Substitutions in an antibody Fv against a TonB-dependent receptor plug domain protein

The target is a TonB-dependent receptor plug domain-containing protein from a Gemmatimonadota bacterium.

Target sequence: MLTRAHSHLLVAAVLLATGCASSGESGPRRSRDVITSEELMEVPHSTVFDAVRALRPRWLQPRNMGSLRSQVQQTPRVYVDGQFRGDLVELSRYAPNEVEEIRYMNASDATTRFGTNHVAGAIIVTTRRR

Starting Fv, with the heavy chain (HC) and light chain (LC) each numbered sequentially: VH: EVQLLESGGGLVQPGGSLRLSCAASGFTFSESAMSWVRQAPGKGLEWVSAILVSGDSTYYADSVKGRFTISRDNSKNTLYLQMNSLRAEDTAVYYCVKEDYYVINLRLIYYLSWGRGTTVTVSS VL: QSVLTQPPSVSEAPGQRVTIACSGSSSNIGRHYVSWYQQLPGKAPTLLIYYNNKRASGVSDRFSGSKSGTSASLAISGLQSEDEADYYCAAYDIGKKGWVFGGGTKVTVL

Computed backbone of the complex, before any changes:
Amino acid sequence: MLTRAHSHLLVAAVLLATGCASSGESGPRRSRDVITSEELMEVPHSTVFDAVRALRPRWLQPRNMGSLRSQVQQTPRVYVDGQFRGDLVELSRYAPNEVEEIRYMNASDATTRFGTNHVAGAIIVTTRRR
Amino acid sequence: EVQLLESGGGLVQPGGSLRLSCAASGFTFSESAMSWVRQAPGKGLEWVSAILVSGDSTYYADSVKGRFTISRDNSKNTLYLQMNSLRAEDTAVYYCVKEDYYVINLRLIYYLSWGRGTTVTVSS
Amino acid sequence: QSVLTQPPSVSEAPGQRVTIACSGSSSNIGRHYVSWYQQLPGKAPTLLIYYNNKRASGVSDRFSGSKSGTSASLAISGLQSEDEADYYCAAYDIGKKGWVFGGGTKVTVL
Repeated sequence: MLTRAHSHLLVAAVLLATGCASSGESGPRRSRDVITSEELMEVPHSTVFDAVRALRPRWLQPRNMGSLRSQVQQTPRVYVDGQFRGDLVELSRYAPNEVEEIRYMNASDATTRFGTNHVAGAIIVTTRRR
Repeated sequence: EVQLLESGGGLVQPGGSLRLSCAASGFTFSESAMSWVRQAPGKGLEWVSAILVSGDSTYYADSVKGRFTISRDNSKNTLYLQMNSLRAEDTAVYYCVKEDYYVINLRLIYYLSWGRGTTVTVSS
Repeated sequence: QSVLTQPPSVSEAPGQRVTIACSGSSSNIGRHYVSWYQQLPGKAPTLLIYYNNKRASGVSDRFSGSKSGTSASLAISGLQSEDEADYYCAAYDIGKKGWVFGGGTKVTVL
């Protein structure tokens, strides 16, 4: 998991979530950049990949990383409990009930945190410890 | 076009060691999760070990844990399996296996591509 | 002991249809797509079916796959002598964090 040292990203996600919902009829408030364990429990999903597809499909969009003559695309890089795991297929290795939260980090922030080769950003999975 | 070529099999005594290699081509090796799967004579397929893209994330079947070590060298496009404390029940054909995947229309599609296998025989 | 359960063998006359069942659990087939592999005698396995029911490139439309709940099935219609092989189902197991296989089914053409 990313540490609390990325609080500006967390604060921005929380502020967006608190600004998005007025009624709250379909459950807890949502951040564009976070899926909470509460959201994961609202609808059954087979894997974390399936949950992200249902709840935050825009996180899964590929990005161009090549030249104008070459359309090489990258998907978000996946981190679990602070360790790099690979790309989107790694999300299929986890059940939603194993997960405390899932975060998206855009390309700019992911590059700052993890270095180059994050043109589609990163998906950060924090597993339940208990 | 995925090509996986195993080597390093042979005859070894119980308690001995072998290192298997798998030369990979036709895909971006450094971006692929890799596995070893074995098949004992006349038996079915058994998952042995997996290594993820980072190389620090490794998984082992209970039957080999503590005795086998999977590793990769991305600069050589090569997967390895170090097998120590070999037992008769480790006798098998060992396959190098690539996890193939792609995403299309937000669907994750995945399956396995297989090498040709290398034979390990553990016998006195 | 295989994690997925398949019958050890099936056989039928040429031109007939065989069906191979594959039984798993909620940690594998129930959560993940099934793939099937054909292993000709003395050869490595090769991909036959993926994503539960999609044929690999070059695979005859005589082969079809399906999945329901925690079970999957492979069917071979118009059985031919070159279909004599071992057939394995496979899926990722979310609990084991690895791939699991059926015990294999030997298809014999009578």

All structures and binding outcomes here are computed predictions, and none comes from an experiment.

Trial 1. HC L52S, in CDR-H2, is predicted to boost binding over the starting design. The leucine only grazes target R85, E90 and R93, and the serine keeps just a faint contact with R85. A small polar side chain may suit this charged patch better than a poorly packed hydrophobic one. The gain comes even though HC E31 now lies near the like charge of target D87. This variant becomes the baseline.

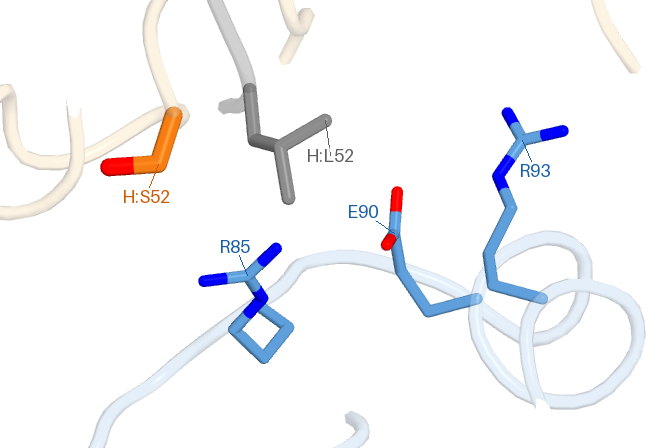
HC L52S beside target R85, E90 and R93, with the old side chain in gray, the new one in orange and target residues in blue. The close-ups each come from a single predicted structure, whose polar contacts are dashed; the text counts only contacts that most of the models share.

Trial 2. LC H32R, in CDR-L1, is favored by the calculation. The histidine rests against target S92 and hydrogen bonds to its backbone. Arginine keeps both interactions, adds a hydrogen bond to the S92 side chain and reaches target T47. In this setting, the additions plausibly outweigh its closeness to the positive target R93 and a lost contact between HC Y110 and target V89. The substitution joins the baseline.

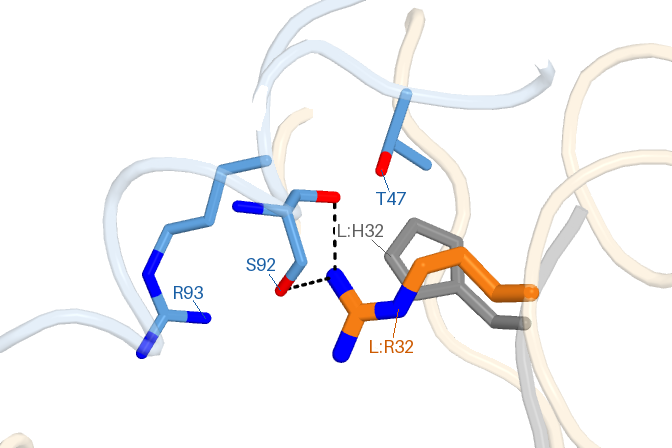
LC H32R with target T47, S92 and R93.

Trial 3. HC S57R, HC R107N, LC R32F and LC K97N together are predicted to diminish binding sharply. In CDR-H2, HC R57 gives up the serine's hydrogen bond to target R85 and lays a like charge against that residue, although it bonds to target Y94. In CDR-H3, HC N107 gains a hydrogen bond to target R53. LC F32 still touches target S92 but cannot form the arginine's hydrogen bonds. In CDR-L3, LC N97 loses the lysine's salt bridge with target E98, its bond to the target R93 backbone and its contact with Y94. The lost polar pairings may contribute, but this trial cannot divide the blame. The baseline is unchanged.

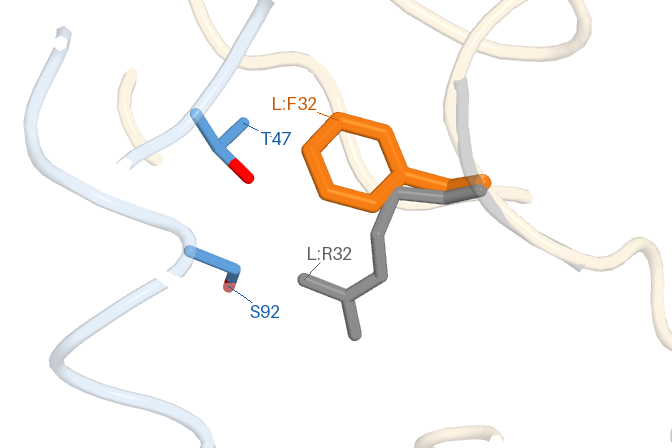
LC R32F with target T47 and S92, the old binder laid onto the new pose.

Trial 4. The combination of HC D56G, HC S57R, HC L106G and LC K97N is strongly disfavored by the calculation. The variant cannot be placed reliably on the target, so only the baseline contacts offer clues. HC D56 has no stable partner, but HC S57 bonds to target R85, LC K97 pairs with target E98, and HC L106 in CDR-H3 lies against target R53 and L60. Removing these side chains may strip away support, and the glycines may loosen their loops. None of the substitutions is kept.

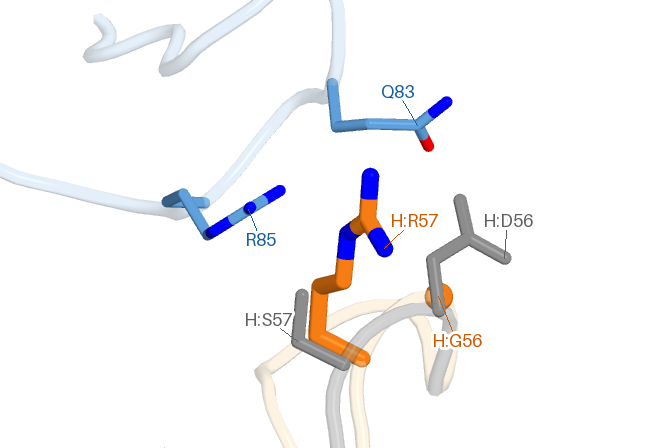
HC S57R and HC D56G with target Q83 and R85, the variant laid onto the baseline pose.

Trial 5. HC R107N on its own is predicted to diminish binding greatly. The arginine only brushes target R53, whereas the asparagine hydrogen bonds to it. Elsewhere, HC E31 gains a salt bridge with target R77, and LC R32 is no longer close to target R93. These changes look helpful, so the contacts do not explain the result. The substitution is dropped, and its cost here suggests that it may also have weighed on trial 3.

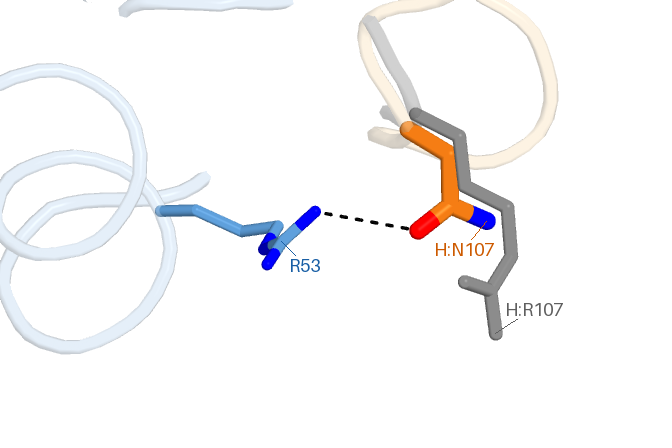
HC R107N with target R53.

Trial 6. HC S32Y, HC Y110W, LC R32T and LC K96L, as a set, are favored by the calculation. In CDR-H3, HC Y110 has no lasting contact in the baseline, while the larger tryptophan spreads over target V89, S92 and R93, all helical residues. LC T32 surrenders the arginine's hydrogen bonds to S92 but also removes a positive charge from beside R93. HC position 32 in CDR-H1 and LC position 96 in CDR-L3 have no stable target partner before or after. Elsewhere, HC V103 meets target F49 and LC Y33 bonds to target D50, while HC Y101 loses its hydrogen bond to target D87. The tryptophan's packing and the relief of repulsion are both plausible contributors, though neither is tested alone. All four substitutions enter the baseline.

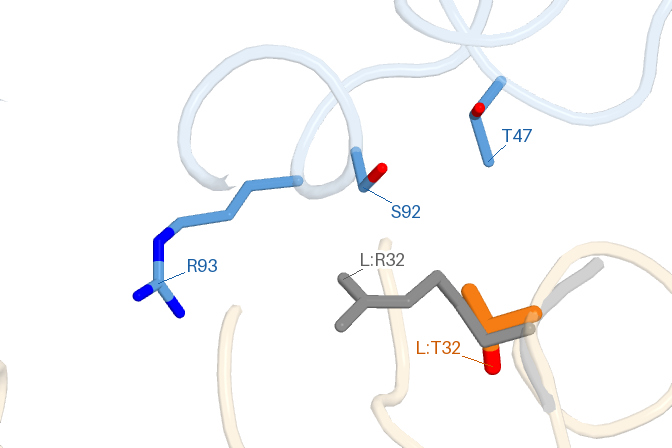
LC R32T with target T47, S92 and R93.

Trial 7. HC L108N, in CDR-H3, is predicted to diminish binding. The leucine sits against the hydrophobic target residues F49 and V89. Asparagine keeps the F49 contact and hydrogen bonds to target R53 and S92, but lets go of V89. Among other shifts, the bond between LC Y33 and target D50 disappears. The new hydrogen bonds probably fail to repay the lost nonpolar packing and the cost of taking an amide out of water. The leucine stays.

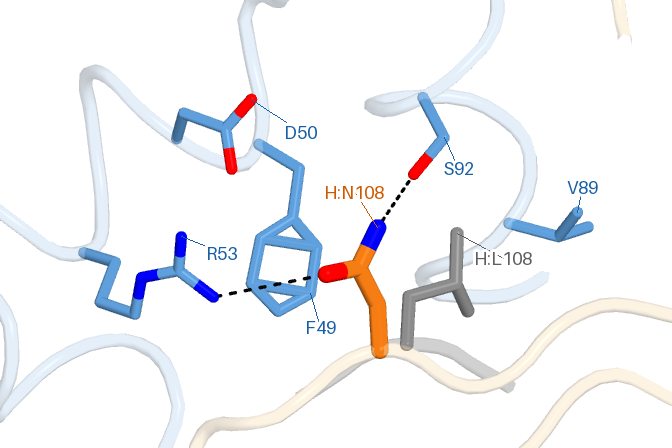
HC L108N with target F49, D50, R53, V89 and S92.

Trial 8. HC E99Y, in CDR-H3, is heavily disfavored by the calculation. In the baseline, the glutamate forms a salt bridge with target R93. The variant yields no trustworthy bound arrangement, so its contacts are unknown. A reasonable inference is that R93 needs its countercharge, that the ring is too bulky here, or both. The glutamate is retained.

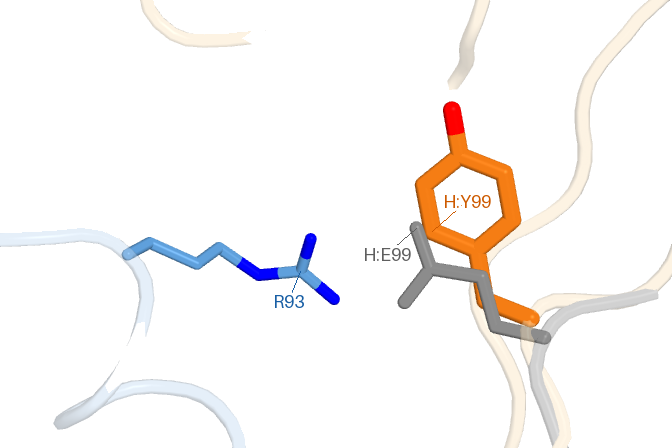
HC E99Y with target R93, the variant laid onto the baseline pose.

Trial 9. HC Y102T, in CDR-H3, leaves predicted binding about the same. Neither side chain holds a contact with the target, which probably explains why a small polar residue can replace a large aromatic one. The neighboring HC Y101 regains its hydrogen bond to target D87 without evident benefit. The baseline keeps its tyrosine.

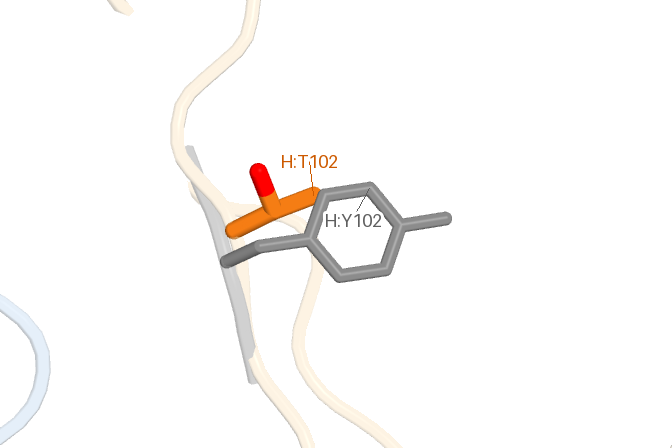
HC Y102T, with no target residue near enough to be drawn.

Trial 10. With HC R107H, the calculation shows no clear preference. Histidine replaces the arginine's glancing contacts with target F49 and R53 by a hydrogen bond to R53. Asparagine also bonds to R53 in trial 5, on an earlier baseline, and fares far worse. Neither that bond nor the loss of charge accounts for both results. The arginine remains.

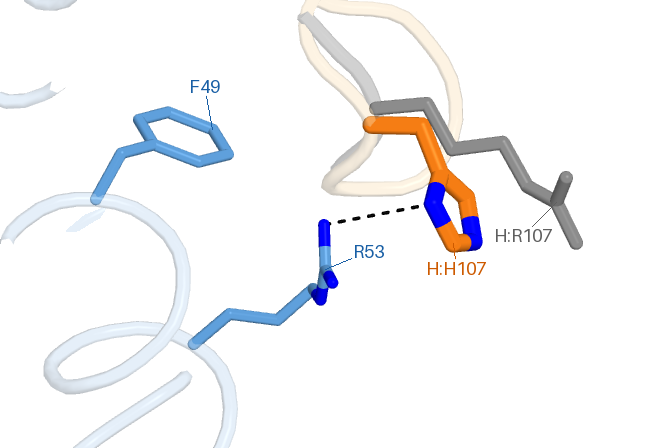
HC R107H with target F49 and R53.

Trial 11. HC L106Y is predicted to have little effect on binding. Like the leucine, the tyrosine leans on target R53 and L60 and makes a backbone hydrogen bond to R53. That bond needs no particular side chain, and either residue seems large enough to supply the packing. The substitution is not carried forward.

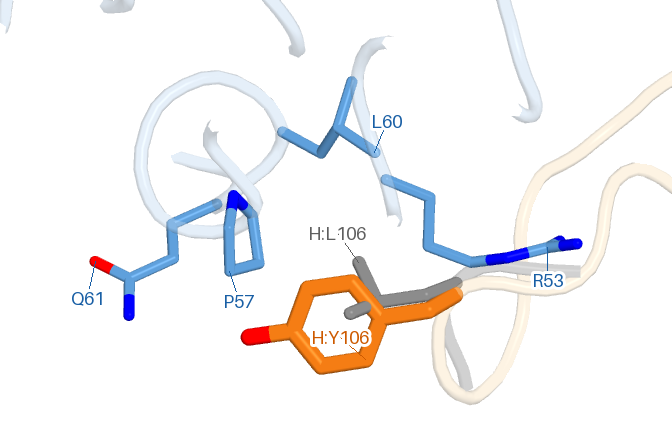
HC L106Y with target R53, P57, L60 and Q61.

Trial 12. HC A33Y, in CDR-H1, comes out roughly level with the baseline. The alanine scarcely reaches target R93, while the tyrosine presses against it and hydrogen bonds to target E90. HC D56 also gains a salt bridge with target R85, although LC R31 loses contact with target A95. The contacts do not show why this richer interface brings no predicted gain. The alanine is kept.

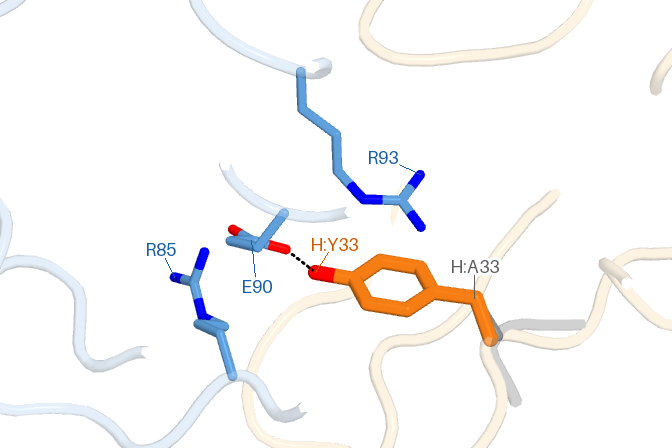
HC A33Y with target R85, E90 and R93.

Trial 13. LC Y92E, in CDR-L3, is predicted to diminish binding severely. The tyrosine lies against target R93, and although a glutamate could in principle pair with that arginine, no dependable pose emerges. The broad aromatic surface may support R93 in a way that a carboxylate cannot, especially as HC E99 already provides a countercharge. The baseline stands.

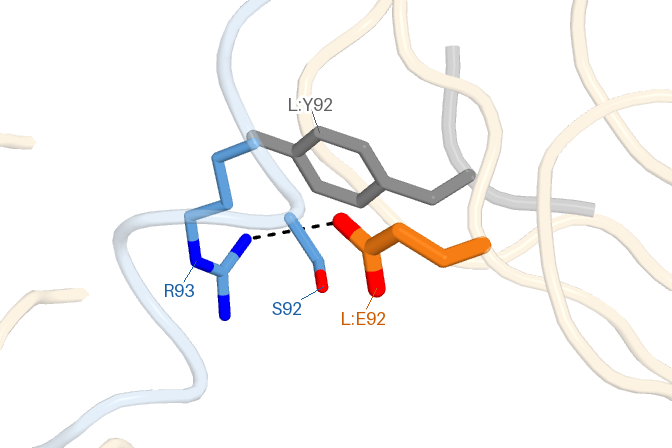
LC Y92E with target S92 and R93, the variant laid onto the baseline pose.

Trial 14. LC T32Q is essentially neutral in the calculation. The threonine only skims target T47 and S92, and the longer glutamine restores a hydrogen bond to the S92 backbone. Losses nearby may cancel that gain, since LC R31 parts from target A95, LC Y33 from target D50 and LC I94 from target R93. The threonine stays.

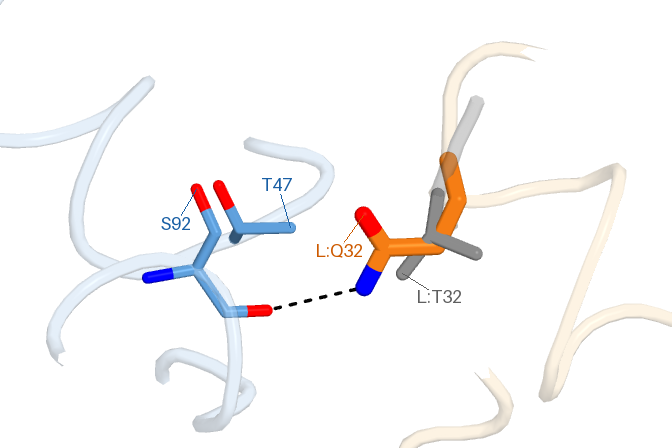
LC T32Q with target T47 and S92.

The best design is the baseline set in trial 6, which the calculation favors greatly over the start. It differs from the starting Fv by HC S32Y, HC L52S, HC Y110W, LC H32T and LC K96L.

Final sequence: VH: EVQLLESGGGLVQPGGSLRLSCAASGFTFSEYAMSWVRQAPGKGLEWVSAISVSGDSTYYADSVKGRFTISRDNSKNTLYLQMNSLRAEDTAVYYCVKEDYYVINLRLIWYLSWGRGTTVTVSS VL: QSVLTQPPSVSEAPGQRVTIACSGSSSNIGRTYVSWYQQLPGKAPTLLIYYNNKRASGVSDRFSGSKSGTSASLAISGLQSEDEADYYCAAYDIGLKGWVFGGGTKVTVL

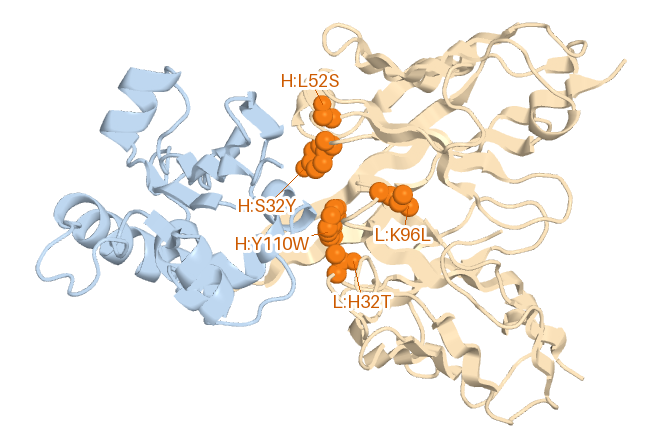
The whole final complex, with the target in pale blue, the binder in pale orange and the side chains that differ from the start as orange spheres.

The predictions favor a binder that surrounds target R93 with an acidic side chain at HC 99, an aromatic ring at LC 92 and nonpolar packing from LC I94. HC W110 adds to this cluster, and LC K97 links the R93 backbone to target E98, though both are tested only in combinations. Along target F49, L88 and V89, the favored design presents hydrophobic and aromatic CDR-H3 residues: HC Y101, V103 and L108. Either leucine or tyrosine at HC 106 covers target R53 and L60. Hydrogen bonds from HC S57, LC R31 and LC Y33 to target R85, S46 and D50, respectively, complete the modelled interface.

Serine is preferred to leucine at HC 52, while HC 33, HC 102 and LC 32 allow some variety. The calculation argues against tyrosine at HC 99, glutamate at LC 92 and asparagine at HC 107 or HC 108. Overall, it favors preserving the partners of target R93 and the nonpolar packing nearby, and an added hydrogen bond is by itself a poor guide to predicted binding.